The starting design was a 78-residue helical minibinder against an anti-sigma factor antagonist from Virgisporangium.

Target: MTVDPGTQLTVQPVGDDVVRVSGELDIRTCERLERMAGALVDNGHRVVLDLGELTFCDSTGLAVLVRLHKRAEAAGGTLVLRSPVPRVHNLLTLTGLTRLFRVE

Starting binder: SKIEEVLEEVEELFREVLRRAREEGRELSSEEIEEVIEAYAYVYIEYYEDSLELDSEEEREEFIEELRRRLREIAREQ

Modelled complex:
């Protein structure tokens, strides 16, 4: 577990169009989130990413969130970021992304 | 140019975000500022991808480096 980047992020469906994201979102793990959440946002519904257990996110992770946002809008839906922990919320605020994302 | 327009728009956003952080009493370390600048570069190249029409990885890297340079200059002014 300690050296496998694929096990550093868990993406778990926990309801209709609700996904819990746990662990660290970075260059080693971002493809998993993009693939799994991308399939949901392409449906054009309101999709929630529950970030309450996401402990780390860097520029690569934020780029994935932006790409998912754009896919959701193109499909006629919306992407919601739920309960980001303070470190992640601060990064969203300082990058201006709280103006673009719906953060709950 | 379109690239210049995007760079200027991102600069304006960065200035506004830093100004608001200062008004709220938030003090950013040099390391936090560098982290934020890195995030801006990678976020806004994706956000404006359709407008920028960068044709190669070299052009993407040049945009990222130029944005970093401009945002560092703004941070020094703040």
């Amino acid at each position: 577990m300690t050296v496998d980047p694929g096990t550093q992020l868990t993406v778990q469906p926990v309801g209709d169009d609700v996904v819990r994201v746990s662990g660290e979102l970075d260059i080693r793990t971002c493809e998993r989130l993009e693939r799994m959440a991308g399939a949901l946002v392409d449906n054009g519904h309101r999709v929630v990413l529950d970030l309450g257990e996401l402990t780390f996110c860097d520029s690569t992770g934020l780029a994935v969130l932006v790409r998912l946002h754009k896919r959701a809008e193109a499909a006629g839906g919306t992407l919601v970021l739920r309960s980001p922990v303070p470190r992640v919320h601060n990064l969203l605020t300082l990058t201006g992304l709280t103006r673009l994302f719906r953060v709950e | 140019s379109k690239i210049e327009e995007v760079l200027e728009e991102v600069e304006e956003l960065f200035r506004e975000v830093l100004r608001r952080a200062r008004e709220e009493g938030r003090e950013l370390s040099s390391e936090e500022i560098e982290e934020v600048i890195e995030a801006y570069a990678y976020v806004y190249i994706e956000y404006y991808e359709d407008s920028l029409e960068l044709d190669s990885e070299e052009e993407r890297e040049e945009f990222i480096e130029e944005l970093r340079r401009r945002l560092r200059e703004i941070a020094r002014e703040q």

The binder's second helix lay across a mostly helical patch of the target. Binder Ala39 and Tyr42 rested on target Ser59, Val43 on Leu62 and Leu97, and Tyr47 on Val66 and Leu100, while Glu46 formed a salt bridge with Arg67. Binder Val17, Leu28, Val36 and Tyr40 surrounded target Leu94, and Tyr40 and Tyr44 hydrogen-bonded to the target's backbone.

All structures and outcomes here are computed predictions, with no experiment behind them. Each variant was compared with the baseline, the best design up to that point.

## Variant 1: L13F and E49Q

The short version for L13F with E49Q: much worse predicted binding. Binder Leu13, in the first helix, had grazed target Thr95 and Arg99, and Glu49, in the second, had grazed Lys70. Neither replacement kept a steady contact. Although binder Asp50 picked up a salt bridge to Lys70, the pair was dropped. Such faint lost contacts hardly explain so large a decline.

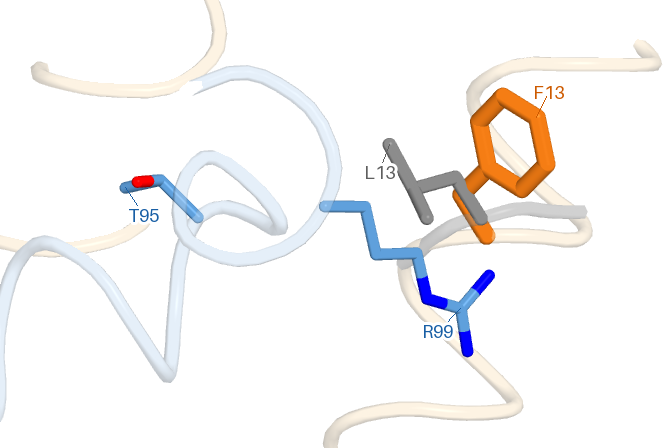
L13F beside target Thr95 and Arg99, with the old side chain gray, the new one orange and target residues blue. These views use one predicted model apiece and draw its polar contacts as dashes; the text goes by what most predictions agree on, which may be fewer bonds.

## Variant 2: V43A

The V43A variant gained predicted affinity and became the baseline. Binder Val43 had packed against target Leu62 and Leu97, whereas alanine only brushed Val66 and Leu97. Its neighbors gained, however: Tyr44 now reached target Leu97, and Glu46 reached Ala63 and Val66. Removing the branched side chain probably let the helix settle more snugly.

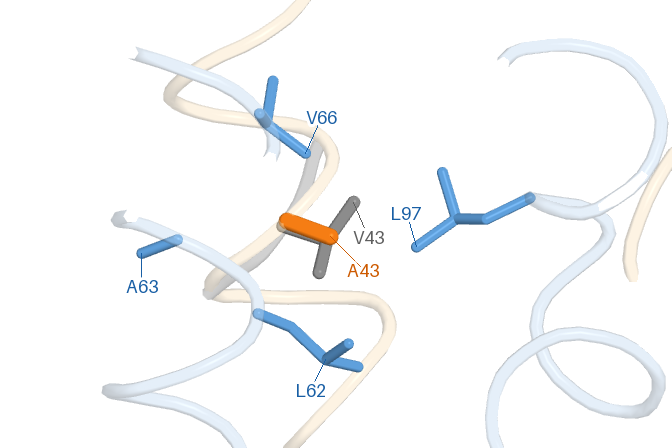
V43A with target Leu62, Ala63, Val66 and Leu97.

## Variant 3: V17K and Y47Q

With V17K and Y47Q, predicted recognition of the target deteriorated sharply, so neither was kept. Binder Lys17 still lay against target Leu94, but Gln47 only skimmed Val66, Leu97 and Leu100, losing the tyrosine's firm contact with Leu100. Binder Tyr44 also came off Leu97. Both substitutions put polar groups beside hydrophobic surface, and either could have been responsible.

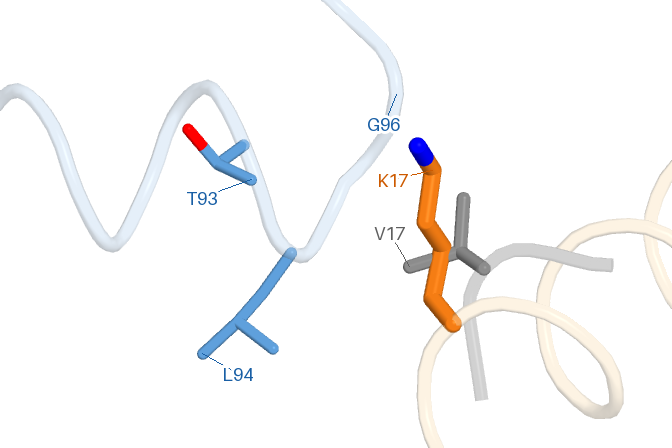
V17K with target Thr93, Leu94 and Gly96.

## Variant 4: E46Y

For E46Y, the short version was a prediction of far weaker binding. Binder Glu46 had packed on target Ala63, Val66 and Arg67, with a salt bridge to Arg67 and a backbone hydrogen bond with Lys70. Tyrosine kept the Ala63 and Arg67 packing but offered Arg67 only a neutral hydrogen bond. Contacts around Lys70 also rearranged, with binder Asp50 replacing Glu49 as its salt-bridge partner. The lost charge pairing with Arg67 plausibly mattered, and Glu46 stayed.

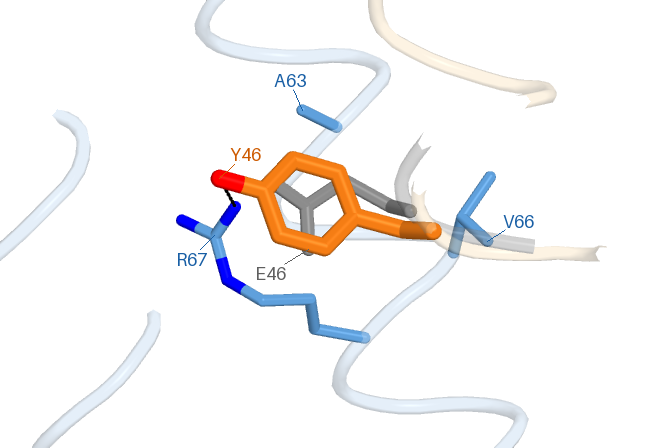
E46Y with target Ala63, Val66 and Arg67.

## Variant 5: Y42F

The Y42F variant roughly kept its predicted affinity. Binder Phe42 rested on target Ser59 just as tyrosine had, suggesting that the ring made the contact and the hydroxyl added little. The baseline was unchanged.

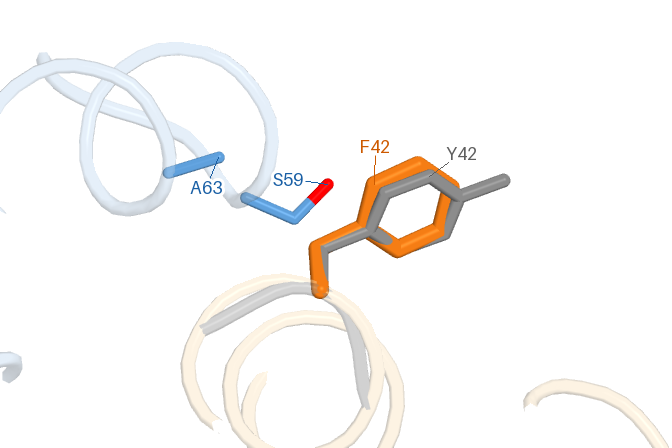
Y42F with target Ser59 and Ala63.

## Variant 6: E35Q and Y40I

After E35Q and Y40I, modelled recognition continued essentially unaltered. Binder position 35 had no stable target contact either way. Ile40 still packed on target Thr95 but gave up the tyrosine's packing on Leu94 and its hydrogen bond to that residue's backbone. The bond thus looked dispensable, at least in this pairing, which was not carried forward.

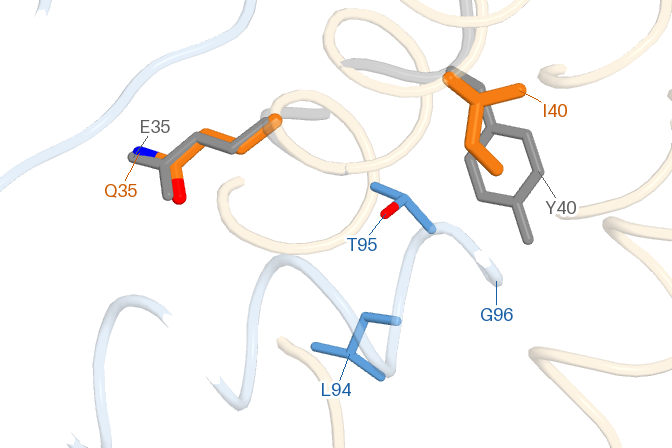
Y40I and E35Q with target Leu94, Thr95 and Gly96.

## Variant 7: A39E

In short, A39E meant much worse computed binding, and it was discarded. Binder Ala39, on the second helix, had lightly touched target Ser59, Leu62, Leu91 and Thr95. With glutamate there, no reliable bound arrangement emerged. A long, charged side chain probably could not fit this close, partly hydrophobic spot.

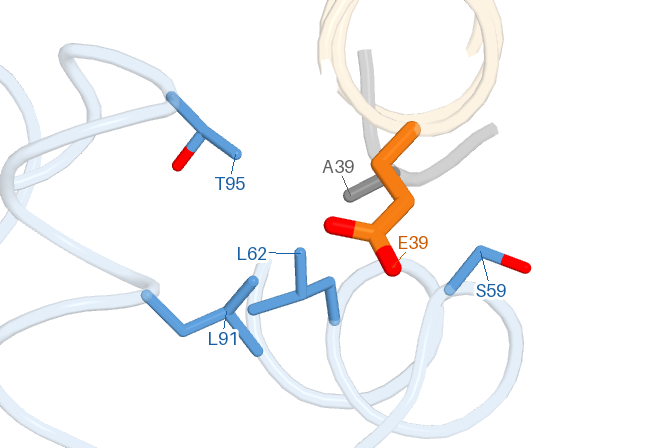
A39E with target Ser59, Leu62, Leu91 and Thr95.

## Variant 8: A39D

The A39D variant lost a great deal of predicted affinity, and its placement on the target was likewise uncertain. Shortening the acid did not help, presumably because aspartate still brought more bulk than alanine and a charge that is costly to bury. Binder Ala39 remained.

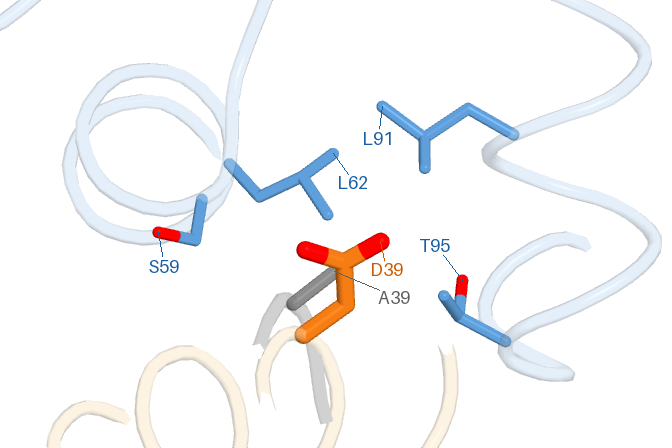
A39D with target Ser59, Leu62, Leu91 and Thr95.

## Variant 9: E16H and V17I

With E16H and V17I in the first helix, recognition was expected to stay about the same. Binder position 16 made no lasting target contact before or after. Ile17 preserved valine's hydrophobic contact with target Leu94 and also reached Gly96, but the pair brought no clear benefit and was left out.

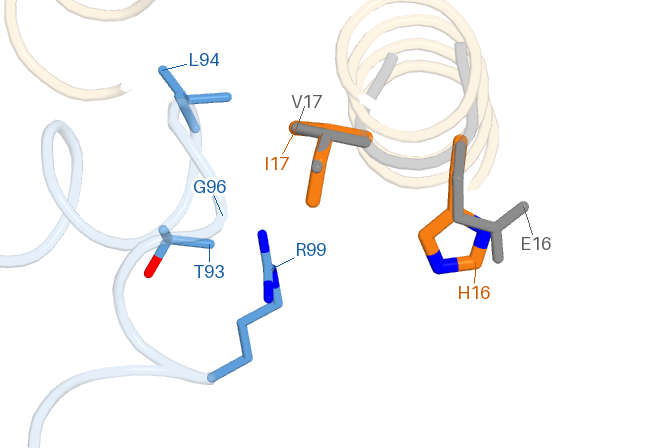
V17I and E16H with target Thr93, Leu94, Gly96 and Arg99.

## Variant 10: R26A

The short version for R26A: likely no change in predicted binding. Binder Arg26, in the loop between the first two helices, had only grazed target Asn90, Thr93 and Leu94. Alanine lost those contacts, which apparently contributed little. The baseline kept its arginine.

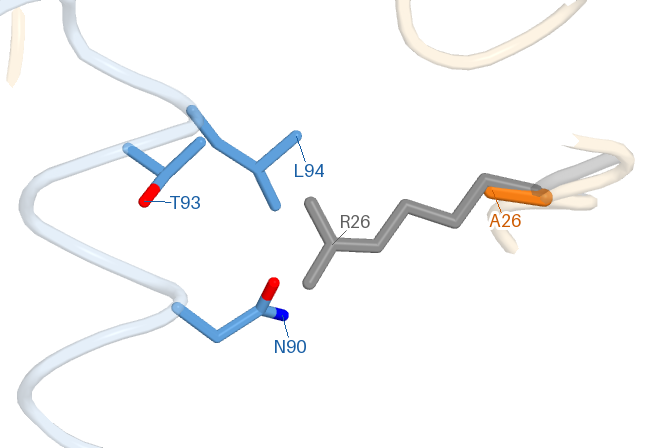
R26A with target Asn90, Thr93 and Leu94.

## Variant 11: E49D

The E49D variant held on to about the same predicted affinity and was not adopted. Binder Glu49 had formed a salt bridge with target Lys70, which the shorter aspartate hardly reached. Binder Tyr47 gained a backbone hydrogen bond with Lys70, so either that compensated or the bridge was worth little.

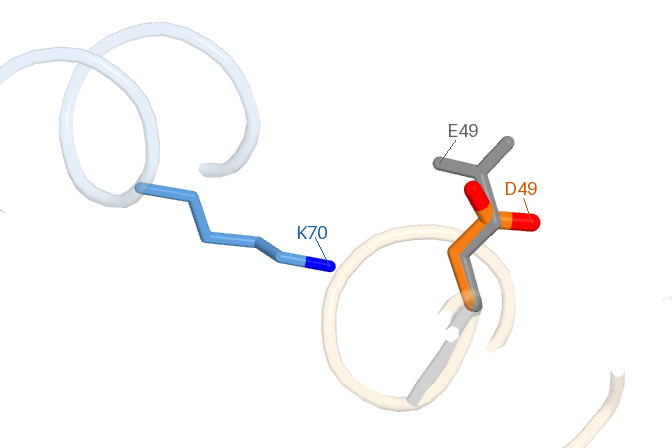
E49D with target Lys70.

## Variant 12: R26K

R26K left predicted recognition much as it was. Lysine kept the binder loop's positive charge but brushed only target Asn90, losing the light contacts with Thr93 and Leu94. As with alanine, this suggested a peripheral position, and the baseline stood.

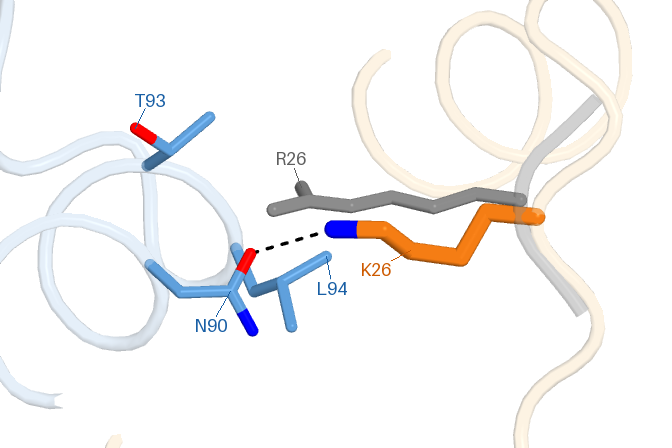
R26K with target Asn90, Thr93 and Leu94.

## Variant 13: L13F and E46D

For L13F with E46D, the upshot was far worse modelled binding, with no dependable complex to inspect. Aspartate may have been too short to reproduce binder Glu46's packing and its salt bridge to target Arg67. However, the bulky Phe13 had also appeared in an earlier unfavorable pair, so the blame could not be assigned. Both were dropped.

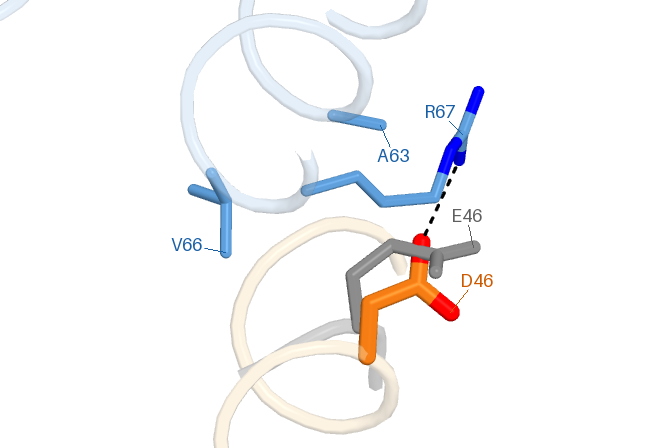
E46D with target Ala63, Val66 and Arg67.

## Variant 14: A39T

The A39T variant suffered a large loss of predicted affinity and was set aside. Binder Thr39 packed on target Leu62 and Thr95 more firmly than alanine had, but its neighbors shifted. Binder Tyr40 left Leu94, moving its hydrogen bond to the Thr95 backbone, and Tyr42 came off Ser59. Since threonine is uncharged, size looked like the problem it shared with the two acids.

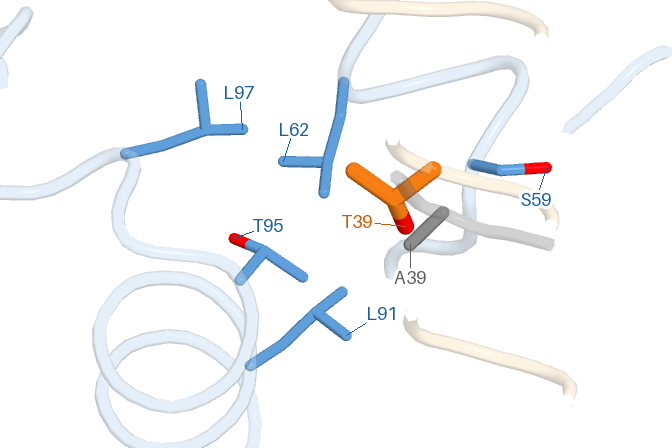
A39T with target Ser59, Leu62, Leu91, Thr95 and Leu97.

## Variant 15: Y47L and S51E

With Y47L and S51E, predicted recognition improved, and both entered the baseline. Binder Tyr47 had been packing on target Leu100, while leucine engaged both Val66 and Leu100, an aliphatic match for that surface. Position 51 had no steady target contact as serine or glutamate. Leu47 offered the more visible explanation, but neither substitution was tried alone.

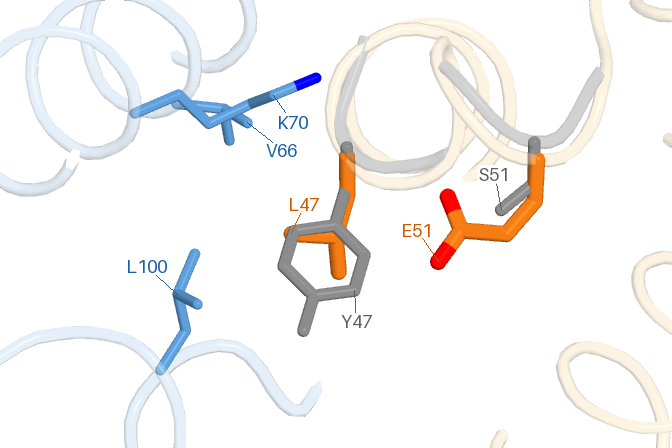
Y47L and S51E with target Val66, Lys70 and Leu100.

## Variant 16: R26F and Y44H

The short version for R26F with Y44H: much weaker predicted binding, so neither was retained. Binder Phe26 merely brushed target Leu94. His44 kept the hydrogen bond to the Thr95 backbone but lost tyrosine's packing on Leu97. Binder Tyr40's contacts with Leu94 and Glu49's bridge to Lys70 also disappeared. Earlier tolerance at position 26 made the smaller, more polar His44 the stronger suspect, though Phe26 was not cleared.

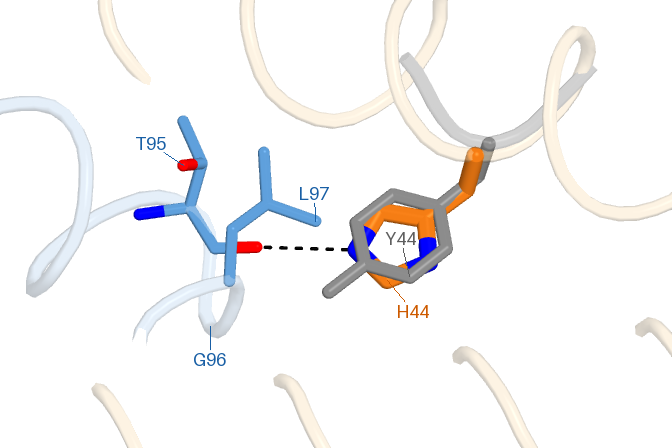
Y44H with target Thr95, Gly96 and Leu97.

## Variant 17: A39G

The A39G variant gained affinity in the prediction and became the baseline. Binder Ala39 had been resting on target Ser59, whereas glycine only skimmed Ser59, Leu62 and Thr95. One helical turn along, binder Ala43 now packed on Leu97. Glycine usually costs helix stability, but here removing the methyl probably allowed a closer approach, consistent with the penalty for every larger residue tried.

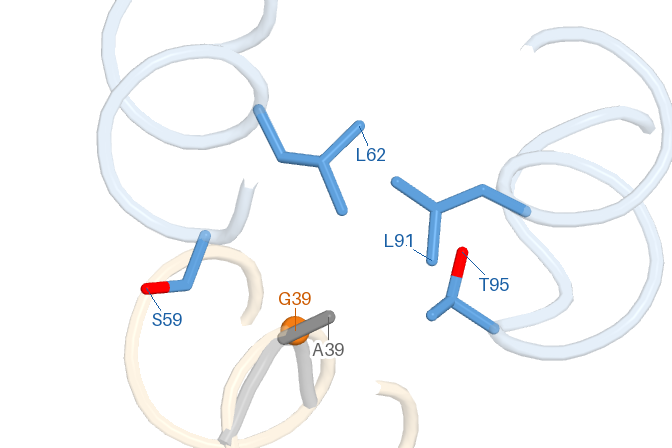
A39G with target Ser59, Leu62, Leu91 and Thr95.

## What the target wants

The best design overall carried A39G, V43A, Y47L and S51E. It was predicted to bind far better than the start, with a confidently modelled interface.

Final binder: SKIEEVLEEVEELFREVLRRAREEGRELSSEEIEEVIEGYAYAYIELYEDELELDSEEEREEFIEELRRRLREIAREQ

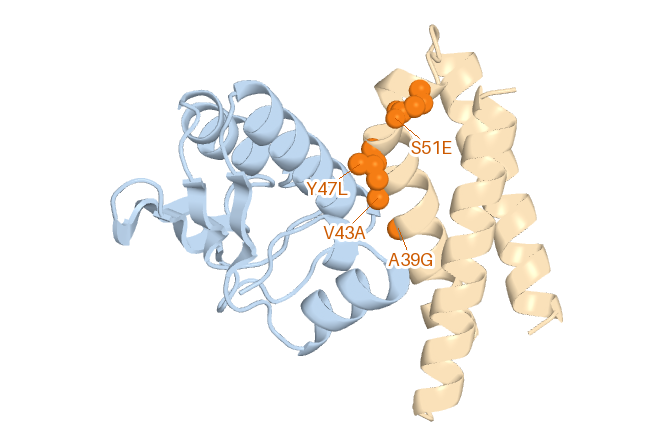
The final complex, with the target pale blue, the binder pale orange and side chains that differ from the start as orange spheres.

The predictions favored small residues where the binder's second helix passed closest to the target: glycine at 39 and alanine at 43. Around them, they favored hydrophobic packing, with Tyr44 on target Leu97 and Leu47 on Val66 and Leu100, plus Glu46 to pair with Arg67. Binder Val17, Leu28, Val36 and Tyr40 enclosed target Leu94, and Leu13 met Arg99, although Leu28 and Val36 were never varied.

There was latitude for phenylalanine at binder position 42, alanine or lysine at 26, aspartate at 49 and, within paired substitutions, isoleucine at 17 or 40. The clearest things to avoid were bulk or negative charge at 39 and tyrosine at 46. Phe13, Lys17, Phe26, His44, Asp46, Gln47 and Gln49 appeared only in unfavorable pairs, so the predictions counsel caution without singling any of them out.